Side-chain replacements in an antibody Fv modelled against a bacterial DUF7508 domain-containing protein

The starting design is an antibody Fv whose heavy- and light-chain loops sit against a largely helical face of a bacterial DUF7508 domain-containing protein. All structures and binding effects described here are computed predictions, not experimental observations.

Target sequence, possibly one domain of the protein: MALDQTWEFTALMVASAPGEPGVYALWEKGDLIYYGAALGGTMTIRSRLGDHFSGRDGACTVRATHYSWELSLDPKAREAALLDEYRAAHHRLPRCNAKAA

Starting design: VH: QVQLQQSGPELVKPGASVKISCKASGYDFLLSEMNWVKQRPGQGLEWIGRIILIFGLINYSEKFKGKATLTADKSSSTAYMHLSSLTSVDSAVYFCARNPLAYSSDLVMDYWGQGTSVTVSS VL: DILLTQSPAILSVSPGERVSLSCRASQSVDDFLHWYQQRTNGSPRPLIKYASTLLSGIPSRFSGSGSGTDFTLNINSVESEDIADYFCQQRDREPFTFGAGTKLELK

Computed backbone of the complex, before any changes:
């Protein structure tokens, strides 16, 4: 599944996200605002999206309107690559990653 | 109409436990967050924690870890808070309060229960 | 934890006066601040969400402003039914703390 396929950021759609490790992206009205990783075990794409949805990870990502995900065997490395690619294209981190840093 | 009906007042001795119920009606219990809030006289409001059934999430304020345990029963649309090892500082009114989860932007506690008074006395 | 400092602690006013209640956060909460009203022996009810958005059914005499660390709740013409405690709450990060409140009294 590629990160260019997006789903609405609603309770029902977040609950349908994979219970698997991987990476995810959060979007506000077409703008990419956050990349994250779910490392496995109890940390899944679904659980991380639920944390963002319910405000556990702060106000910035609560504003998301859509999410996307990609299963990954090495989520940390994949997340780093996504952030490096974004930084190369935009000369900054996504705005909610910048607030988290 | 949305209603949150809490269980009645509790008078207990130090060291006892209580379990407060909060029965929800008039909305989809699965698609809402249930919060618990403590109010001592003159002390304002303290957020205890919340439970979200659709995500399988339970989060506590650090102050209440080990004191409060949150559970819920989908079939009866009832949330519960268990308070253990009660002492005089636990004497308070306890509220349940929901916020809807249709969108992540709806993080305001819009409906509150009537409150449950817990009095710990020797 | 984010500390919310409300001032004044008690405010005595005459009917028809304009009042402003302050809530100051110990660090920025952007606009993730809500205002609640609690009448004597009642449960809290929300008035304002996200610093400035009036909840459905709340009289238009209530308004909110601010972002970051400084927030204000205004009542532009106090009525007797507005006698209550007023609390701010931040929802930016756990624990979702409340201010200690402002008690509004009529003279």
């Amino acid at each position: 599944m590629a990160l260019d396929q997006t789903w609405e950021f609603t309770a029902l759609m977040v609950a349908s996200a994979p219970g698997e490790p991987g990476v995810y992206a959060l979007w506000e009205k077409g703008d990419l605002i956050y990349y994250g990783a779910a490392l496995g075990g109890t940390m899944t794409i679904r659980s991380r999206l639920g944390d963002h949805f319910s405000g556990r990870d702060g106000a910035c990502t609560v504003r998301a309107t859509h999410y996307s995900w990609e299963l990954s065997l090495d989520p940390k490395a994949r997340e780093a690559a996504l952030l490096d690619e974004y930084r190369a294209a935009h000369h900054r981190l996504p705005r909610c990653n910048a607030k988290a840093a | 109409q949305v209603q949150l009906q809490q269980s009645g007042p509790e008078l207990v001795k130090p060291g006892a436990s209580v379990k407060i119920s909060c029965k929800a009606s008039g909305y989809d219990f699965l698609l809402s967050e249930m919060n618990w809030v403590k109010q001592r006289p003159g002390q304002g409001l303290e957020w205890i924690g919340r439970i979200i059934l659709i995500f399988g999430l339970i989060n506590y304020s650090e102050k209440f870890k080990g004191k409060a345990t949150l559970t819920a029963d989908k079939s009866s649309s009832t949330a519960y808070m268990h308070l253990s090892s009660l002492t005089s500082v636990d004497s308070a009114v306890y509220f349940c309060a929901r916020n809807p989860l249709a969108y992540s932007s709806d993080l305001v506690m819009d409906y509150w229960g009537q409150g449950t008074s817990v009095t710990v006395s020797s | 934890d984010i500390l919310l400092t409300q001032s004044p602690a008690i405010l005595s006013v005459s009917p028809g006066e304009r009042v402003s209640l302050s809530c100051r956060a110990s660090q920025s909460v952007d606009d993730f601040l809500h205002w609640y009203q609690q009448r004597t022996n009642g449960s809290p009810r929300p008035l304002i969400k996200y610093a400035s958005t009036l909840l459905s059914g709340i009289p238009s005499r209530f308004s909110g402003s601010g972002s970051g660390t400084d927030f204000t709740l205004n009542i532009n013409s106090v009525e007797s039914e507005d006698i209550a405690d007023y609390f701010c709450q931040q929802r930016d990060r756990e624990p979702f703390t409340f201010g200690a409140g402002t008690k509004l009294e009529l003279k």

Binder residues carry H: or L: for the heavy or light chain, and target residues have no prefix. Numbering is sequential along each chain.

The heavy chain makes mostly nonpolar contacts. H:Leu31 rests on Leu12, H:Ile54 and H:Phe55 cover a patch formed by Ala11, Val14, Ala15, Gly50 and Phe53, and CDR-H3 lies against Phe9, Thr10, Phe53, Ser54 and Val62. H:Arg50 hydrogen-bonds to Ser54. In the light chain, L:Phe32 meets Ala59 and Arg63, while L:Asp30, L:Asp31 and L:Glu94 form salt bridges with Lys99, Arg63 and Arg56, respectively. Each variant is built on and compared with the reference, the best design up to that point.

1. Benchmarked against the starting design, the variant with H:Asn59 to Gly, H:Leu101 to Met and L:Asp92 to Tyr ranks higher for predicted binding. In CDR-L3, aspartate only grazes Gly58 and Ala59, whereas tyrosine rests on Ala59, plausibly a better match for that nonpolar side chain. Methionine keeps leucine's contact with Phe53, and glycine gives up most of asparagine's contact with Arg56. The individual contributions are unresolved, and all three replacements enter the reference.

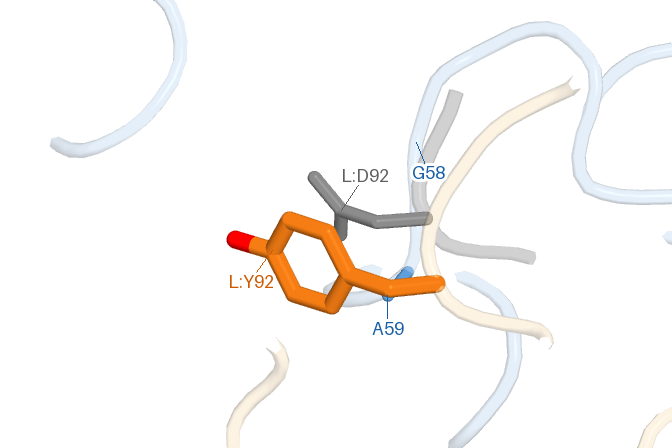
L:Asp92 to Tyr beside Gly58 and Ala59, with the old side chain in gray, the new one in orange and target residues in blue. Only one of the repeated predictions is pictured each time, with dashes for its possible hydrogen bonds; the description keeps to bonds found in a majority of the models.

2. The sequence containing H:Phe55 to Tyr, H:Ser104 to Val and L:Phe32 to Met is predicted to bind much more loosely, and no reliable complex emerges. Tyrosine may bring a hydroxyl into the nonpolar patch around Val14 and Phe53. Valine lacks the hydroxyl with which serine bonds to the Val62 backbone, and methionine removes the ring lying over Ala59 and Val62. Any of these could be responsible, and the reference stands.

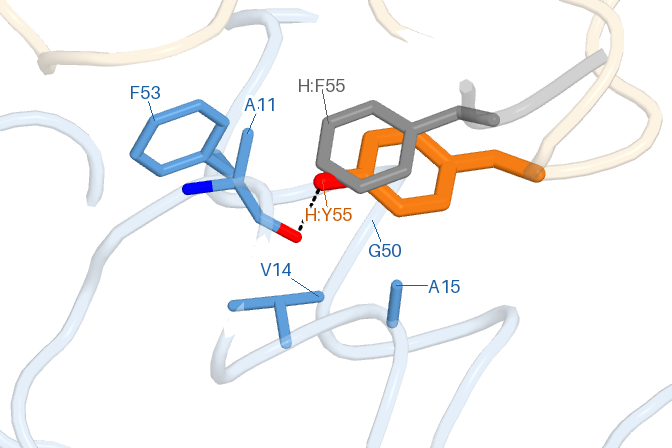
H:Phe55 to Tyr with Ala11, Val14, Ala15, Gly50 and Phe53.

3. With H:Glu33 to Ala, H:Leu57 to Thr and H:Ala102 to Glu, predicted binding suffers. H:33 has no stable target contact in either form, and threonine loses leucine's marginal contacts around Ser54 and Arg56. H:Glu102 gains a backbone hydrogen bond to Ala11, but its charge may be poorly accommodated near Phe9 and Phe53. Nearby packing also shifts, with H:Ile52 reaching Ser54 and H:Phe55 leaving Ala11. The set is discarded.

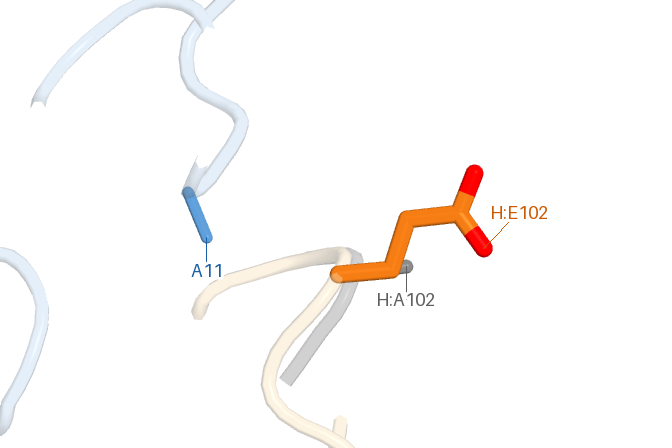
H:Ala102 to Glu beside Ala11.

4. Versus the reference, the variant with H:Gly59 to Glu and H:Tyr103 to Ser is expected to bind about equally well. Glutamate adds a salt bridge to Arg56, while serine loses tyrosine's packing on Thr10 and only brushes Phe53. The effects may cancel, or both may be small. Neither replacement is kept.

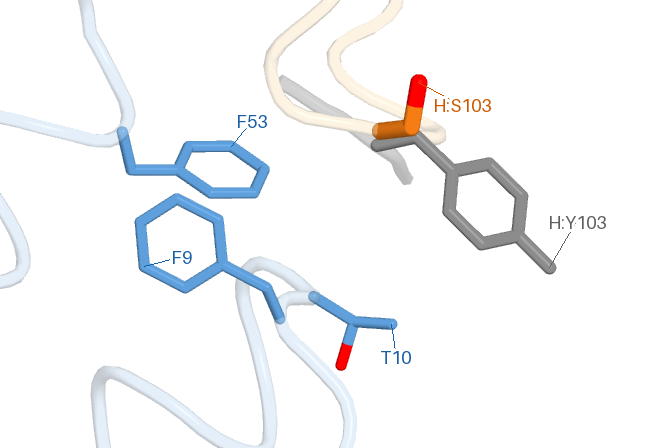
H:Tyr103 to Ser with Phe9, Thr10 and Phe53.

5. Set against the reference, the variant with H:Glu33 to Ala and L:Arg91 to Ala ranks higher for predicted binding. Neither position holds a steady target contact before or after, so the effect is probably indirect, perhaps a resettling of the loops once two long, charged side chains are gone. H:Ile52 gains Ser54, H:Ile54 gains Leu12, and H:Phe55 trades Ala11 for Ala15. H:Arg50 stops packing on Ser54, as does H:Ser104 on Phe9. Both alanines are carried forward.

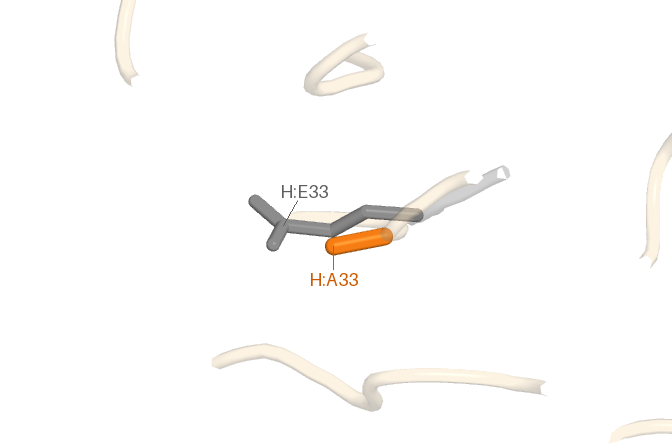
H:Glu33 to Ala, with no target residue near enough to be drawn.

6. The sequence containing H:Leu31 to Ile, H:Ser105 to Asp and L:Asp30 to Trp binds more loosely in the model. Isoleucine still meets Leu12, but H:Asp105 loses serine's packing and backbone hydrogen bond at Phe53. Tryptophan spreads over Ala59, Cys60 and Lys99 at the expense of the Lys99 salt bridge. The added packing, with some gains in CDR-H3, apparently fails to offset the lost interactions. The reference is unchanged.

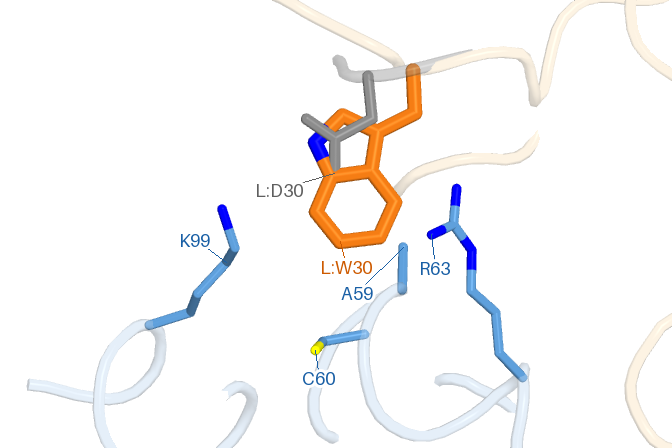
L:Asp30 to Trp with Ala59, Cys60, Arg63 and Lys99.

7. For L:Arg93 to Glu, predicted binding is essentially unaffected. Neither side chain engages the target steadily, which probably explains why a charge reversal matters so little even next to L:Glu94, the partner of Arg56. Arginine is retained.

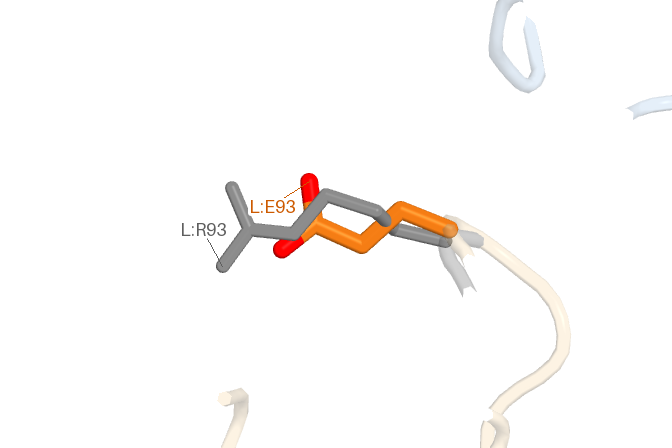
L:Arg93 to Glu, with no target residue within drawing range.

8. Relative to the reference, the variant with H:Leu31 to Phe, H:Tyr103 to Leu and H:Ser105 to Asn is predicted to bind far worse. Phenylalanine adds Ala11 to the Leu12 contact, and leucine, like tyrosine, stays peripheral near Thr10. Asparagine keeps the hydrogen bond to the Phe53 backbone and also reaches Ser54 and Val62. Although H:Ile54 loses Leu12, the contacts do not explain so large a decline. None of the replacements is adopted.

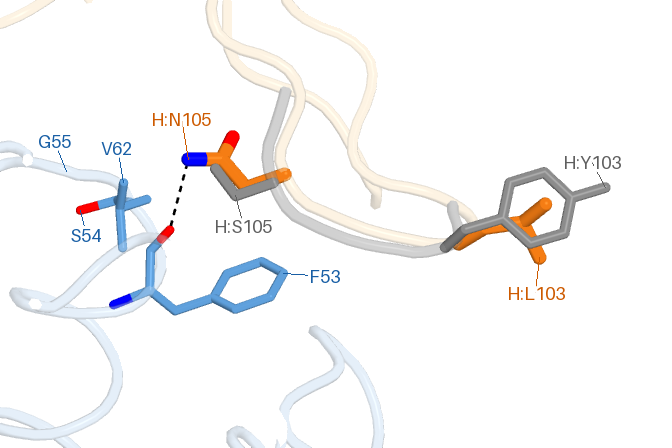
H:Ser105 to Asn and H:Tyr103 to Leu with Phe53, Ser54, Gly55 and Val62.

9. Benchmarked against the reference, the H:Leu57 to Thr variant ranks higher for predicted binding. Leucine in this CDR-H2 position packs on Arg56, whereas threonine barely reaches it, and L:Glu94 now packs against that arginine. The smaller side chain may leave Arg56 more room to settle against its acidic partner. Threonine joins the reference. Since the replacements at H:33 and H:57 have now both appeared in improved designs, H:Glu102 is the likeliest liability in variant 3, though the backgrounds differ.

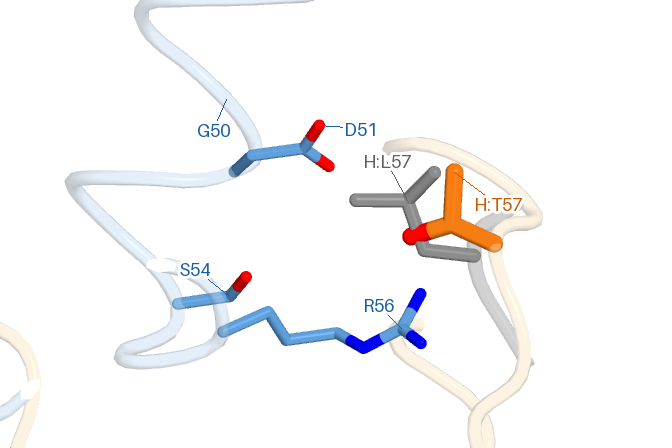
H:Leu57 to Thr with Gly50, Asp51, Ser54 and Arg56.

10. The sequence containing H:Leu107 to Asn is expected to bind much more loosely. Leucine touches Ser54 and Val62 only lightly, and asparagine makes no lasting contact. So large an effect from so light a contact suggests that leucine also supports the shape of CDR-H3, a role a polar amide may fill poorly. Leucine stays.

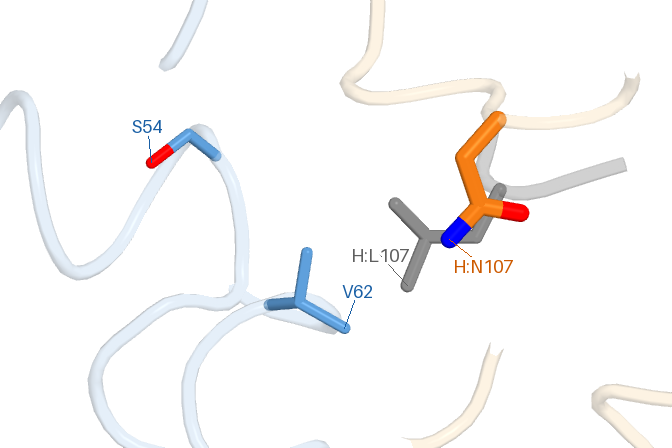
H:Leu107 to Asn with Ser54 and Val62.

11. With L:Arg93 to Glu, now in the H:Thr57 background, computed binding is again about the same. The position still lacks a stable target contact with either charge, and the reference keeps arginine.

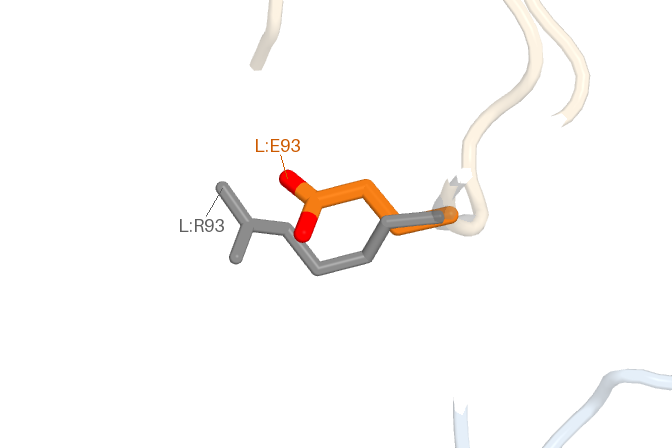
L:Arg93 to Glu, shown without target residues because none is close.

12. Versus the reference, the variant with H:Leu31 to Pro and H:Ser105 to Leu is predicted to bind far worse, and its position on the target is uncertain. Proline removes the leucine that covers Leu12 and may distort CDR-H1. At H:105, leucine cannot reproduce serine's side-chain hydrogen bond to the Phe53 backbone. The two effects cannot be separated, and neither replacement is kept.

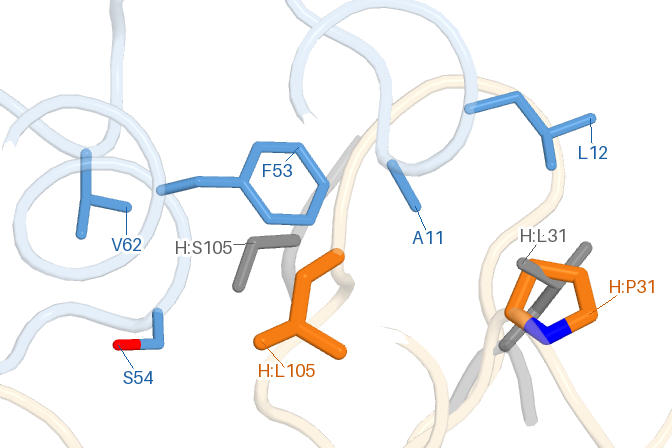
H:Ser105 to Leu and H:Leu31 to Pro with Ala11, Leu12, Phe53, Ser54 and Val62.

13. Compared with the reference, the variant with H:Leu31 to Lys, H:Arg50 to Tyr and H:Phe55 to Trp ranks much lower for predicted binding and yields no dependable binding geometry. Lysine would bring charge to Leu12, tyrosine replaces the arginine bonded to the Ser54 backbone, and tryptophan may be too bulky for the patch between Val14 and Phe53. No single cause is isolated, and the reference stands.

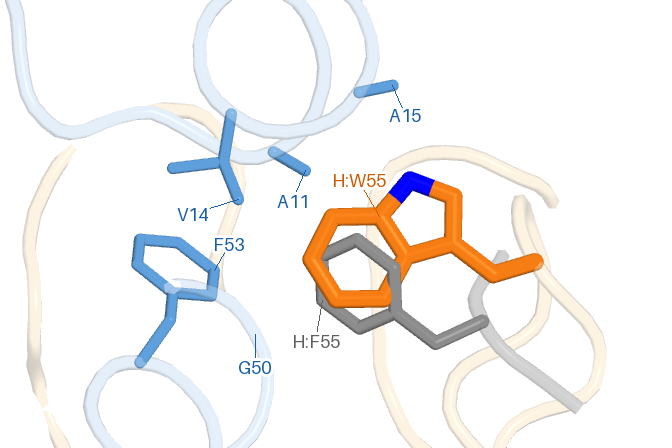
H:Phe55 to Trp with Ala11, Val14, Ala15, Gly50 and Phe53.

14. The sequence containing H:Pro100 to Asn binds about as tightly as the reference in the model. Neither residue contacts the target consistently, and CDR-H3 appears not to depend on proline's rigidity here. The replacement is not carried forward.

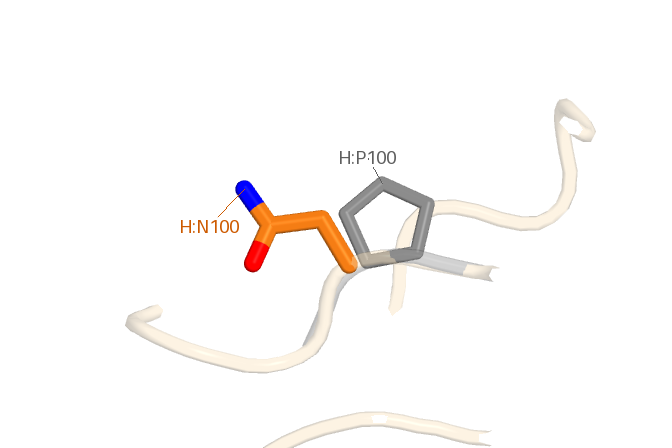
H:Pro100 to Asn, with no target residue close enough to show.

15. With H:Leu31 to Pro, H:Tyr103 to Ala and L:Tyr92 to Phe, predicted binding suffers greatly. Proline loses Leu12 and only grazes Ala11, while alanine keeps faint contacts with Phe9 and Thr10. Phenylalanine preserves the packing on Ala59. H:Phe55 regains Ala11, but H:Ile58 loses its backbone hydrogen bond to Arg56. Proline, shared with variant 12, is a plausible but unproven cause. The set is discarded.

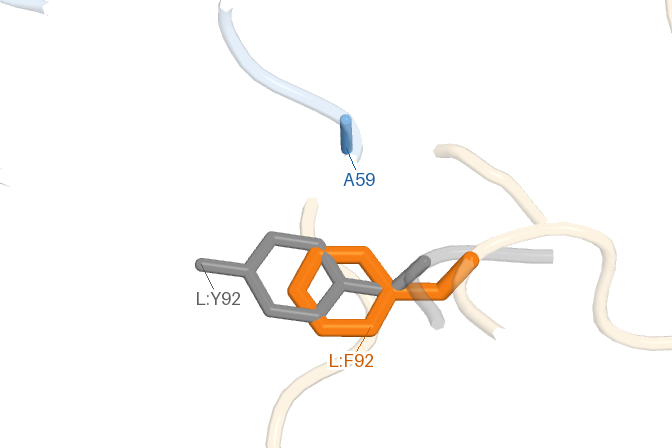
L:Tyr92 to Phe beside Ala59.

The best design is variant 9, which carries H:Ala33, H:Thr57, H:Gly59, H:Met101, L:Ala91 and L:Tyr92. It ranks far above the start for predicted binding, and its interface is modelled with confidence.

Final design: VH: QVQLQQSGPELVKPGASVKISCKASGYDFLLSAMNWVKQRPGQGLEWIGRIILIFGTIGYSEKFKGKATLTADKSSSTAYMHLSSLTSVDSAVYFCARNPMAYSSDLVMDYWGQGTSVTVSS VL: DILLTQSPAILSVSPGERVSLSCRASQSVDDFLHWYQQRTNGSPRPLIKYASTLLSGIPSRFSGSGSGTDFTLNINSVESEDIADYFCQQAYREPFTFGAGTKLELK

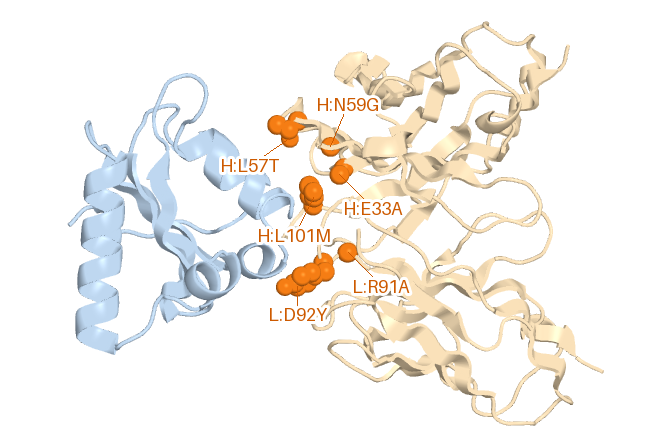
The final complex, with the target in pale blue, the binder in pale orange and side chains that differ from the start as orange spheres.

Against this target, the predictions favor nonpolar coverage of the surface from Ala11 to Ala15 and around Phe53, supplied by H:Leu31, H:Ile54, H:Phe55 and H:Met101. H:Ile52 adds packing on Ser54, and the aromatic L:Phe32 and L:Tyr92 cover Ala59. Polar groups secure the target backbone, with H:Ser105 bonding to Phe53, H:Arg50 to Ser54 and the H:Ile58 main chain to Arg56. Acidic side chains at L:30, L:31 and L:94 suit Lys99, Arg63 and Arg56. Small residues are favored at H:57 and, as a pair, at H:33 and L:91, while L:93 and H:100 tolerate the replacements tried.

The clearest change to avoid is the polar asparagine in place of H:Leu107. Every variant altering H:Leu31, H:Phe55 or H:Ser105, or placing glutamate at H:102, also ranks lower, although always alongside other replacements. Extra bulk or additional contacts do not reliably improve predicted binding.